Substitutions in a nanobody against glutathione-dependent peroxiredoxin

Target, glutathione-dependent peroxiredoxin: MTFKVGDKLPEGSFTRMGESGPEAISTEELFSGKKVVLFAVPGAFTPACSDTHLPGFVVHFDAISAQGIDAIACMAVNDVFVMDAWGRAGNADNLEMLSDGNGDYTAALGLELDARVWGLGVRSKRFAMIVNDGVIELLNIDEAAVESTSAEVILSALKS

Starting nanobody, numbered sequentially rather than by an antibody scheme: QVQLVESGGGLVQAGGSLKVSCAASGRTYGILAMAWFRQAPGKEREFVSGITWIRVAEYADSVKGRFTISRDNTKNTVSLQMDSLKPEDTAVYYCAAISEIPLTLGPARDYEYWGQGTQVTVSS

The two are predicted to dock like this:
Amino acid sequence: MTFKVGDKLPEGSFTRMGESGPEAISTEELFSGKKVVLFAVPGAFTPACSDTHLPGFVVHFDAISAQGIDAIACMAVNDVFVMDAWGRAGNADNLEMLSDGNGDYTAALGLELDARVWGLGVRSKRFAMIVNDGVIELLNIDEAAVESTSAEVILSALKS
Amino acid sequence: QVQLVESGGGLVQAGGSLKVSCAASGRTYGILAMAWFRQAPGKEREFVSGITWIRVAEYADSVKGRFTISRDNTKNTVSLQMDSLKPEDTAVYYCAAISEIPLTLGPARDYEYWGQGTQVTVSS
Repeated sequence: MTFKVGDKLPEGSFTRMGESGPEAISTEELFSGKKVVLFAVPGAFTPACSDTHLPGFVVHFDAISAQGIDAIACMAVNDVFVMDAWGRAGNADNLEMLSDGNGDYTAALGLELDARVWGLGVRSKRFAMIVNDGVIELLNIDEAAVESTSAEVILSALKS
Repeated sequence: QVQLVESGGGLVQAGGSLKVSCAASGRTYGILAMAWFRQAPGKEREFVSGITWIRVAEYADSVKGRFTISRDNTKNTVSLQMDSLKPEDTAVYYCAAISEIPLTLGPARDYEYWGQGTQVTVSS
């Protein structure tokens, strides 16, 4: 199944680290009535994700929020403990760090990356979305490097 | 950043063998794959072979069974053993490296680091 601008996101859930430990959060809770930037990485702690992609959204958090964005969320096919640790290491306290630990939501999006040749199993492609009340307004997918999915590109798109 | 230096190119008769090597230096801990591309005069640069950090190798159809890519565990060195060489293998062979997780190993645009190339000439 392939999604595009104008489509409503599929229903699903993620795991995030709450104050009392791991907790589920539904796509309804994340997206309903909200304008959200959602970006995804092939894996927490991998070099480009840690050196460039996550830091970009951390640095630009205030500027992106000022454009009417209610939340910035990062998703990956990693368990919640990894996502929480990665968020703390990257000073990403202001971002929603979302675990798609079984890869179910990534599969529902049709954005799986077969990373078995790198010893990573099936992961997410690198993408970034602007989502308004569950409807996709922008979807960029990068083939490797952080290019069209960067925080800078998302911020520029929001300002135009 | 990362520097890549190729070696081992040269002139060889059709049916012969040649080994090219690529040494990576600099910030190499982030390299996820290394690959060989080649470019003949008047043609586009094409994927020849690539190898991931866990030594999973891929080959272009035109070189399968004739070329073997390998990585040295103790060095950041990747080698391409080229057997049963043909005149159509004549090209400049470029080493490339990527620190991102690409969709596939083949597209040249995904590789961040490139060597200067080494000429391989196969005479008939």

All structures and binding outcomes reported here were computed, and none was measured experimentally.

(1) The first design introduced p.Pro102Ala into the binder's CDR3. The starting nanobody had no reliable placement on the target, so Pro102 had no assignable contacts. With the substitution, the modelled complex seemed far more tightly bound, and this design became the current lead. The Ala102 backbone hydrogen-bonded to target Trp118. Removing proline frees a backbone NH and relaxes the loop, either of which may have allowed docking.

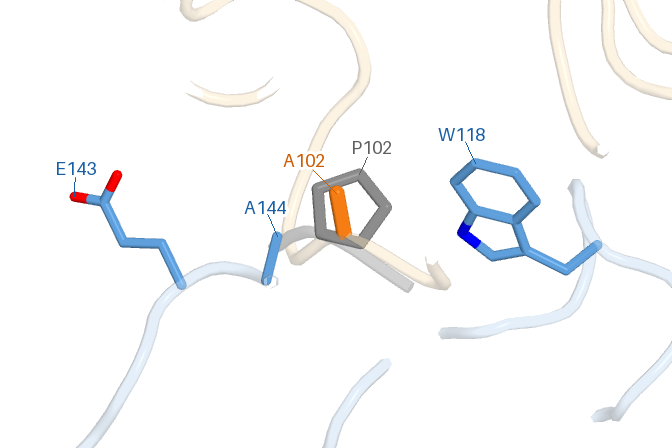
Binder p.Pro102Ala, with the old side chain gray, the new one orange, and target Trp118, Glu143 and Ala144 blue. Each close-up shows one of several predicted models, with close polar atoms joined by dashes; the discussion ignores those that don't recur across predictions.

(2) This design combined p.Glu58Thr in CDR2 with p.Leu103Glu and p.Arg109Leu in CDR3. Binder Glu58 had grazed target Val117, and Arg109 had formed salt bridges with target Glu143 and Glu147. Binder Leu103 had rested against target Lys125 and Glu143, sharing a backbone-to-backbone hydrogen bond with the latter. This form was predicted to perform far worse than the current lead. It could not be placed reliably, possibly because adding an acid and removing a base both opposed the target's nearby glutamates.

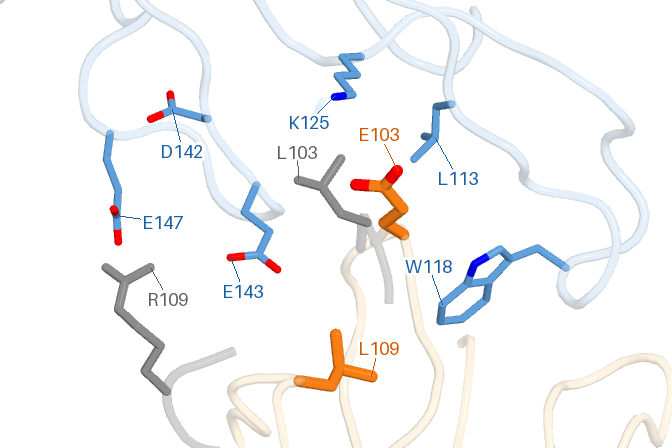
Binder p.Leu103Glu and p.Arg109Leu with target Lys125, Glu143 and Glu147.

(3) The substitution p.Leu103Gly removed the side chain lying against target Lys125 and Glu143. Swapping in glycine left the nanobody a weaker predicted binder. Gly103 only brushed target Leu113, Asp114 and Glu143, and the backbone hydrogen bond disappeared, as did binder Arg109's salt bridge to Glu143. A side chain here probably helped hold the loop against the target.

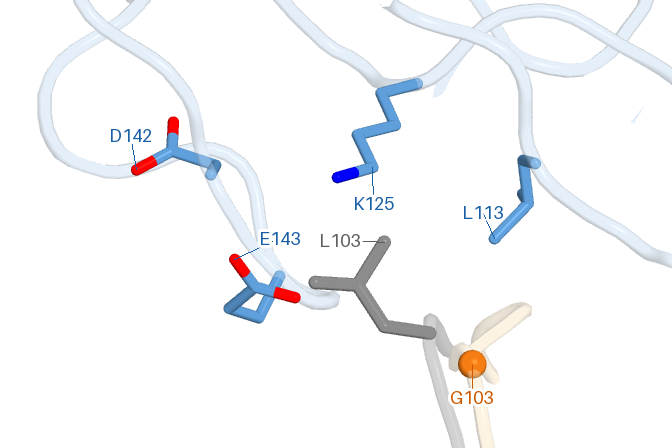
Binder p.Leu103Gly with target Leu113, Lys125 and Glu143.

(4) Next, p.Ala102Tyr enlarged the residue whose backbone bonded to target Trp118. For predicted binding, it was strongly detrimental. No dependable binding arrangement emerged, suggesting that the position lacked room for an aromatic ring.

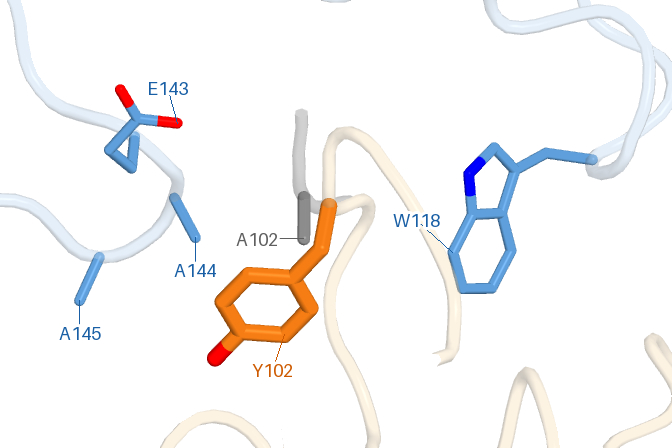
Binder p.Ala102Tyr with target Trp118, Glu143, Ala144 and Ala145.

(5) The substitutions p.Ala33Val (CDR1), p.Trp53Leu (CDR2) and p.Leu103Trp came together. Ala33 had packed against target Trp118, Trp53 had skimmed it, and Leu103 had contacted target Lys125 and Glu143. The change hurt predicted binding. Trp103 kept the backbone bond and additionally reached target Leu113 and Ile141, while Val33 and Leu53 both met target Trp118. However, binder Leu32 and Thr52 lost their packing against target Pro47 and Trp118, respectively. These losses may have outweighed the gains, but no single substitution could be blamed.

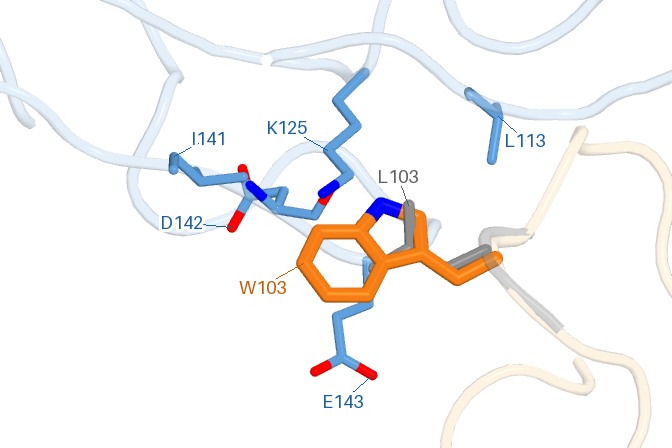
Binder p.Leu103Trp with target Leu113, Lys125, Ile141 and Glu143.

(6) The substitution p.Leu103Pro altered the residue whose backbone paired with target Glu143. Carrying it, the binder was expected to attach less firmly. Pro103 touched target Leu113 and Glu143 but lost the backbone bond and the contact with target Lys125, and binder Arg109 no longer bridged to Glu143. Proline's rigid ring and missing NH plausibly disrupted the pairing.

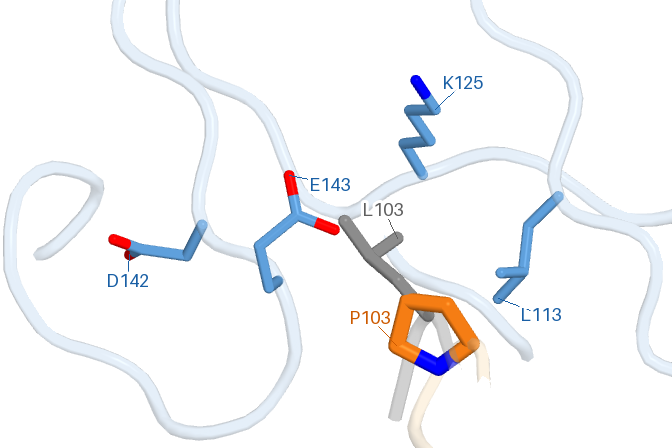
Binder p.Leu103Pro with target Leu113, Lys125 and Glu143.

(7) Within CDR3, p.Leu103Arg, p.Leu105Phe and p.Arg109Lys were combined. Leu103 had adjoined target Lys125 and Glu143, Leu105 had leaned on target Trp118, and Arg109 had paired with target Glu143 and Glu147. With these substitutions, the modelled complex seemed far more loosely bound. Its geometry was uncertain. Repulsion between binder Arg103 and target Lys125, or crowding at target Trp118, could have contributed.

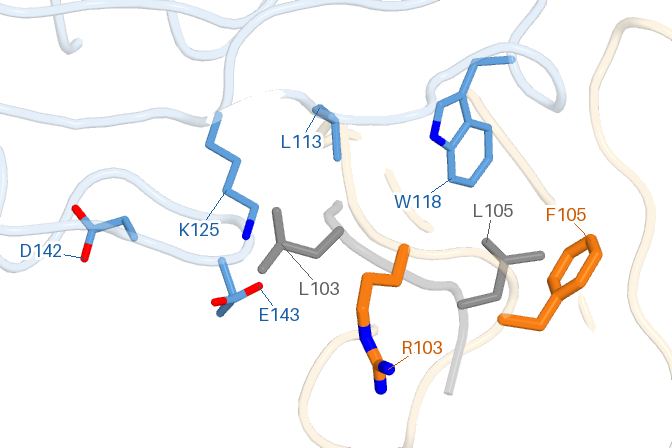
Binder p.Leu103Arg and p.Leu105Phe with target Trp118, Lys125 and Glu143.

(8) This design carried p.Ile54Trp, p.Ile101His and p.Leu103Lys. In CDR2, Ile54 had covered target Val117 and Trp118. In CDR3, Ile101 had nestled among target Pro42, Thr46, Trp118 and Leu120, and Leu103 against target Lys125 and Glu143. The form was computed to perform far worse than the current lead. It found no convincing placement, perhaps partly because polar histidine suited the largely nonpolar surroundings of position 101 poorly.

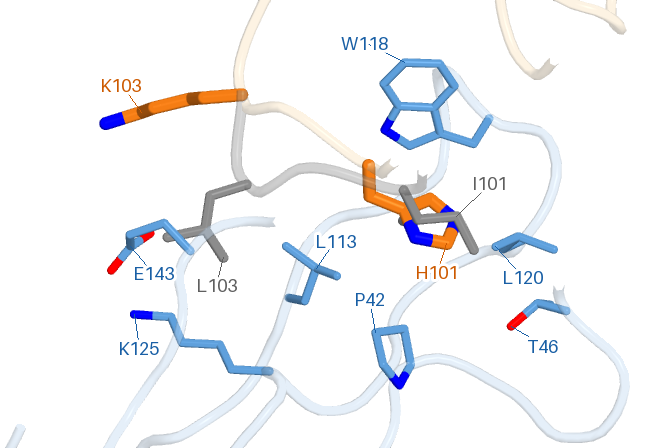
Binder p.Ile101His and p.Leu103Lys with target Pro42, Trp118, Leu120 and Lys125.

(9) Here p.Leu103Lys accompanied p.Glu58Trp and p.Asp110Tyr. Glu58 had lightly touched target Val117, and Leu103 had met target Lys125 and Glu143. Asp110, in CDR3, had contacted target Ala144 close to the like-charged Glu143. Swapping these in left a weaker predicted binder. Tyr110 hydrogen-bonded to target Glu143, and binder Arg27 gained a salt bridge with target Asp51. However, Trp58 made no lasting contact, and Lys103 packed only against target Leu113. Losing the backbone bond at position 103 was a plausible, though unisolated, cause.

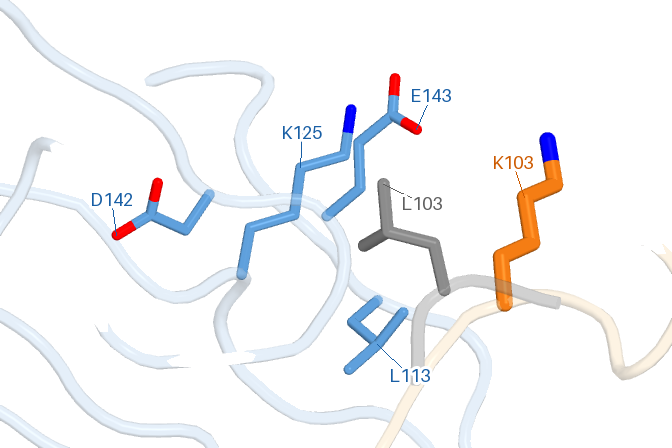
Binder p.Leu103Lys with target Leu113, Lys125 and Glu143.

(10) The substitution p.Ile101Asp replaced the side chain seated among target Pro42, Thr46, Trp118 and Leu120. As far as predicted binding went, it was severely detrimental. The nanobody lost any well-defined position, probably because burying a carboxylate in this mostly hydrophobic patch was costly.

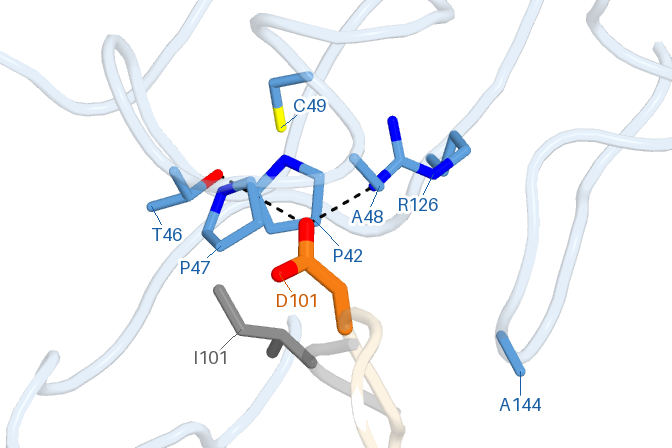
Binder p.Ile101Asp with target Pro42, Thr46, Cys49 and Arg126.

(11) In CDR1, p.Leu32Ile reshaped a residue that had spanned target Pro47 and Trp118. The change hurt modelled binding. Ile32 retained only the Trp118 contact, while binder Glu100 lost its hydrogen bond to the backbone of target Ala48 and gained a contact with target Ala145. Branching nearer the backbone may have kept isoleucine from reaching both partners.

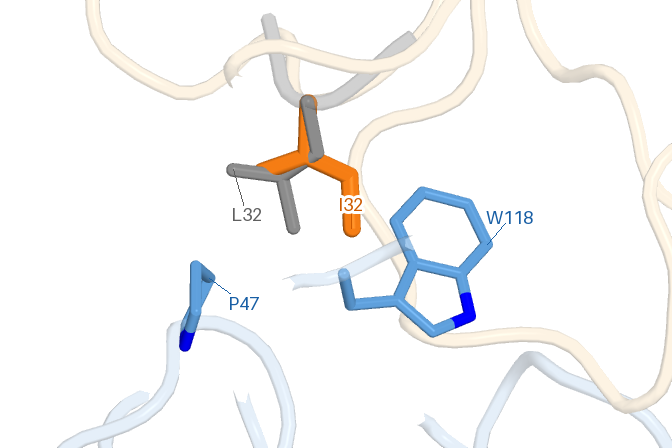
Binder p.Leu32Ile with target Pro47 and Trp118.

(12) The substitutions p.Ile54Tyr, p.Ile101Met and p.Leu103His were made together. Ile54 had touched target Val117 and Trp118, Ile101 the target patch around Pro42 and Leu120, and Leu103 target Lys125 and Glu143. Carrying them, the binder was predicted to attach far less firmly. No trustworthy complex resulted, so contacts could not explain the decline.

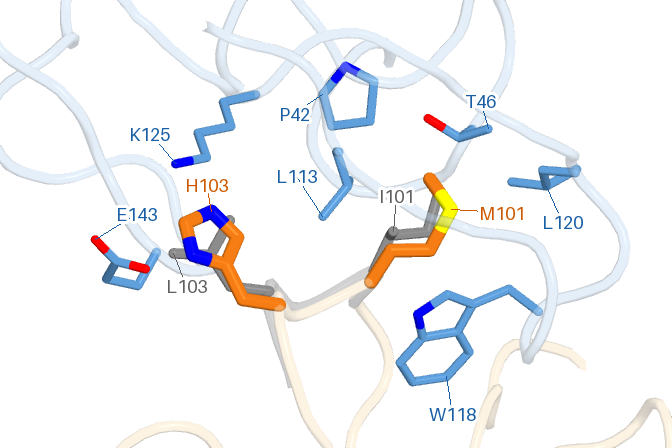
Binder p.Ile101Met and p.Leu103His with target Pro42, Trp118, Leu120 and Glu143.

(13) The substitution p.Leu103Phe exchanged the leucine beside target Lys125 and Glu143 for an aromatic residue. With it, the modelled complex seemed more tightly bound, and the design, which retained Ala102, became the current lead. Phe103 preserved both contacts and the backbone bond while extending to target Leu113 and Asp142. The ring apparently covered more surface without displacing the loop.

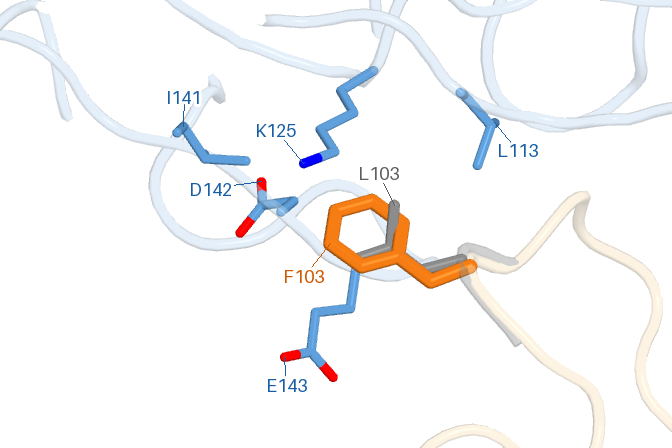
Binder p.Leu103Phe with target Leu113, Lys125, Asp142 and Glu143.

(14) In CDR3, p.Glu100Thr replaced a glutamate that had touched target Ala48 and Ala144, hydrogen-bonded to the Ala48 backbone and formed a salt bridge with target Arg126. This form was predicted to perform about on a par with the current lead and was not carried forward. Thr100 kept only the Ala144 contact. The glutamate's polar bonds may have done little more than repay the cost of shedding water.

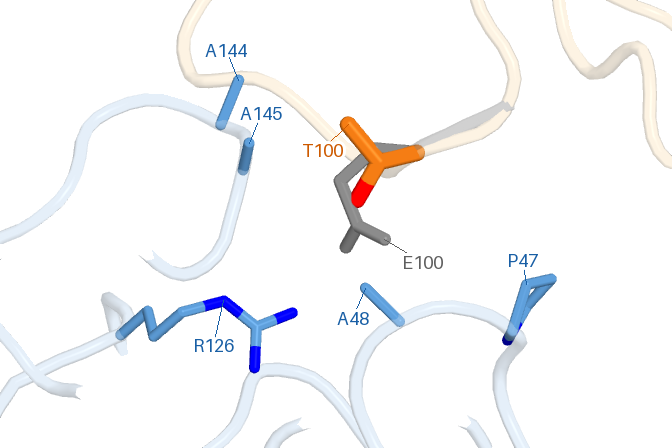
Binder p.Glu100Thr with target Ala48, Arg126 and Ala144.

(15) This design joined p.Trp53Tyr and p.Val56Ala in CDR2 with p.Asp110Tyr. In the current lead, Trp53 had hydrogen-bonded to the backbone of target Trp118, Val56 had touched target Val117, and Asp110 had lain against target Ala144 near Glu143. Swapping these in made a far stronger predicted binder, which became the current lead. Tyr53 kept the hydrogen bond and also packed against Trp118, Ala56 still met Val117, and binder Ile54 newly reached target Gly119. Tyr110 hydrogen-bonded to Glu143 and rested against it and Ala144. Relief of charge repulsion probably helped, but the substitutions were not separated, and Tyr110 had also appeared in the less favorable design 9.

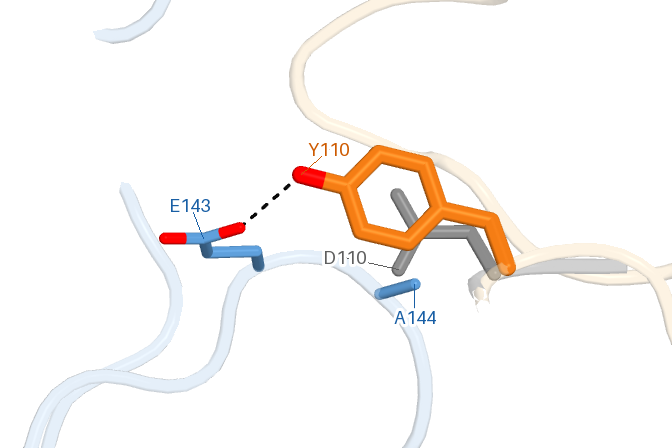
Binder p.Asp110Tyr with target Glu143 and Ala144.

Design 15 was the best overall and was predicted to bind far better than the starting nanobody, with a confidently modelled interface. It carried p.Trp53Tyr, p.Val56Ala, p.Pro102Ala, p.Leu103Phe and p.Asp110Tyr.

Final sequence: QVQLVESGGGLVQAGGSLKVSCAASGRTYGILAMAWFRQAPGKEREFVSGITYIRAAEYADSVKGRFTISRDNTKNTVSLQMDSLKPEDTAVYYCAAISEIAFTLGPARYYEYWGQGTQVTVSS

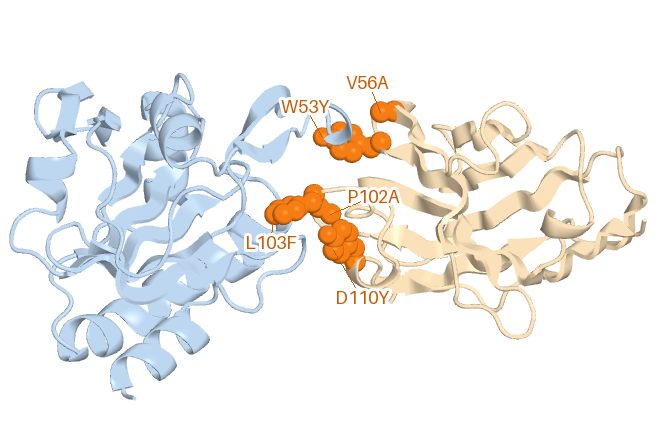
The final complex, with the target pale blue, the binder pale orange and the side chains that differ from the start as orange spheres.

The predictions favored a binder that surrounded target Trp118 and its neighbor Val117, using Leu32 and Ala33 from CDR1, Thr52, Tyr53, Ile54 and Ala56 from CDR2, and Ile101, Ala102 and Leu105 from CDR3. This contact was largely nonpolar, supported by hydrogen bonds from binder positions 52, 53 and 102. Leucine was preferred to isoleucine at 32, hydrophobic isoleucine to aspartate at 101, and small alanine to proline or tyrosine at 102.

Around target Glu143, the predictions favored phenylalanine at binder position 103 with its backbone hydrogen bond intact. The best design also kept a positive Arg109 and had a neutral hydrogen-bonding Tyr110, although neither was tested alone. Glycine and proline at 103 were predicted to weaken binding, as was every combination that put a charged residue, histidine or tryptophan there.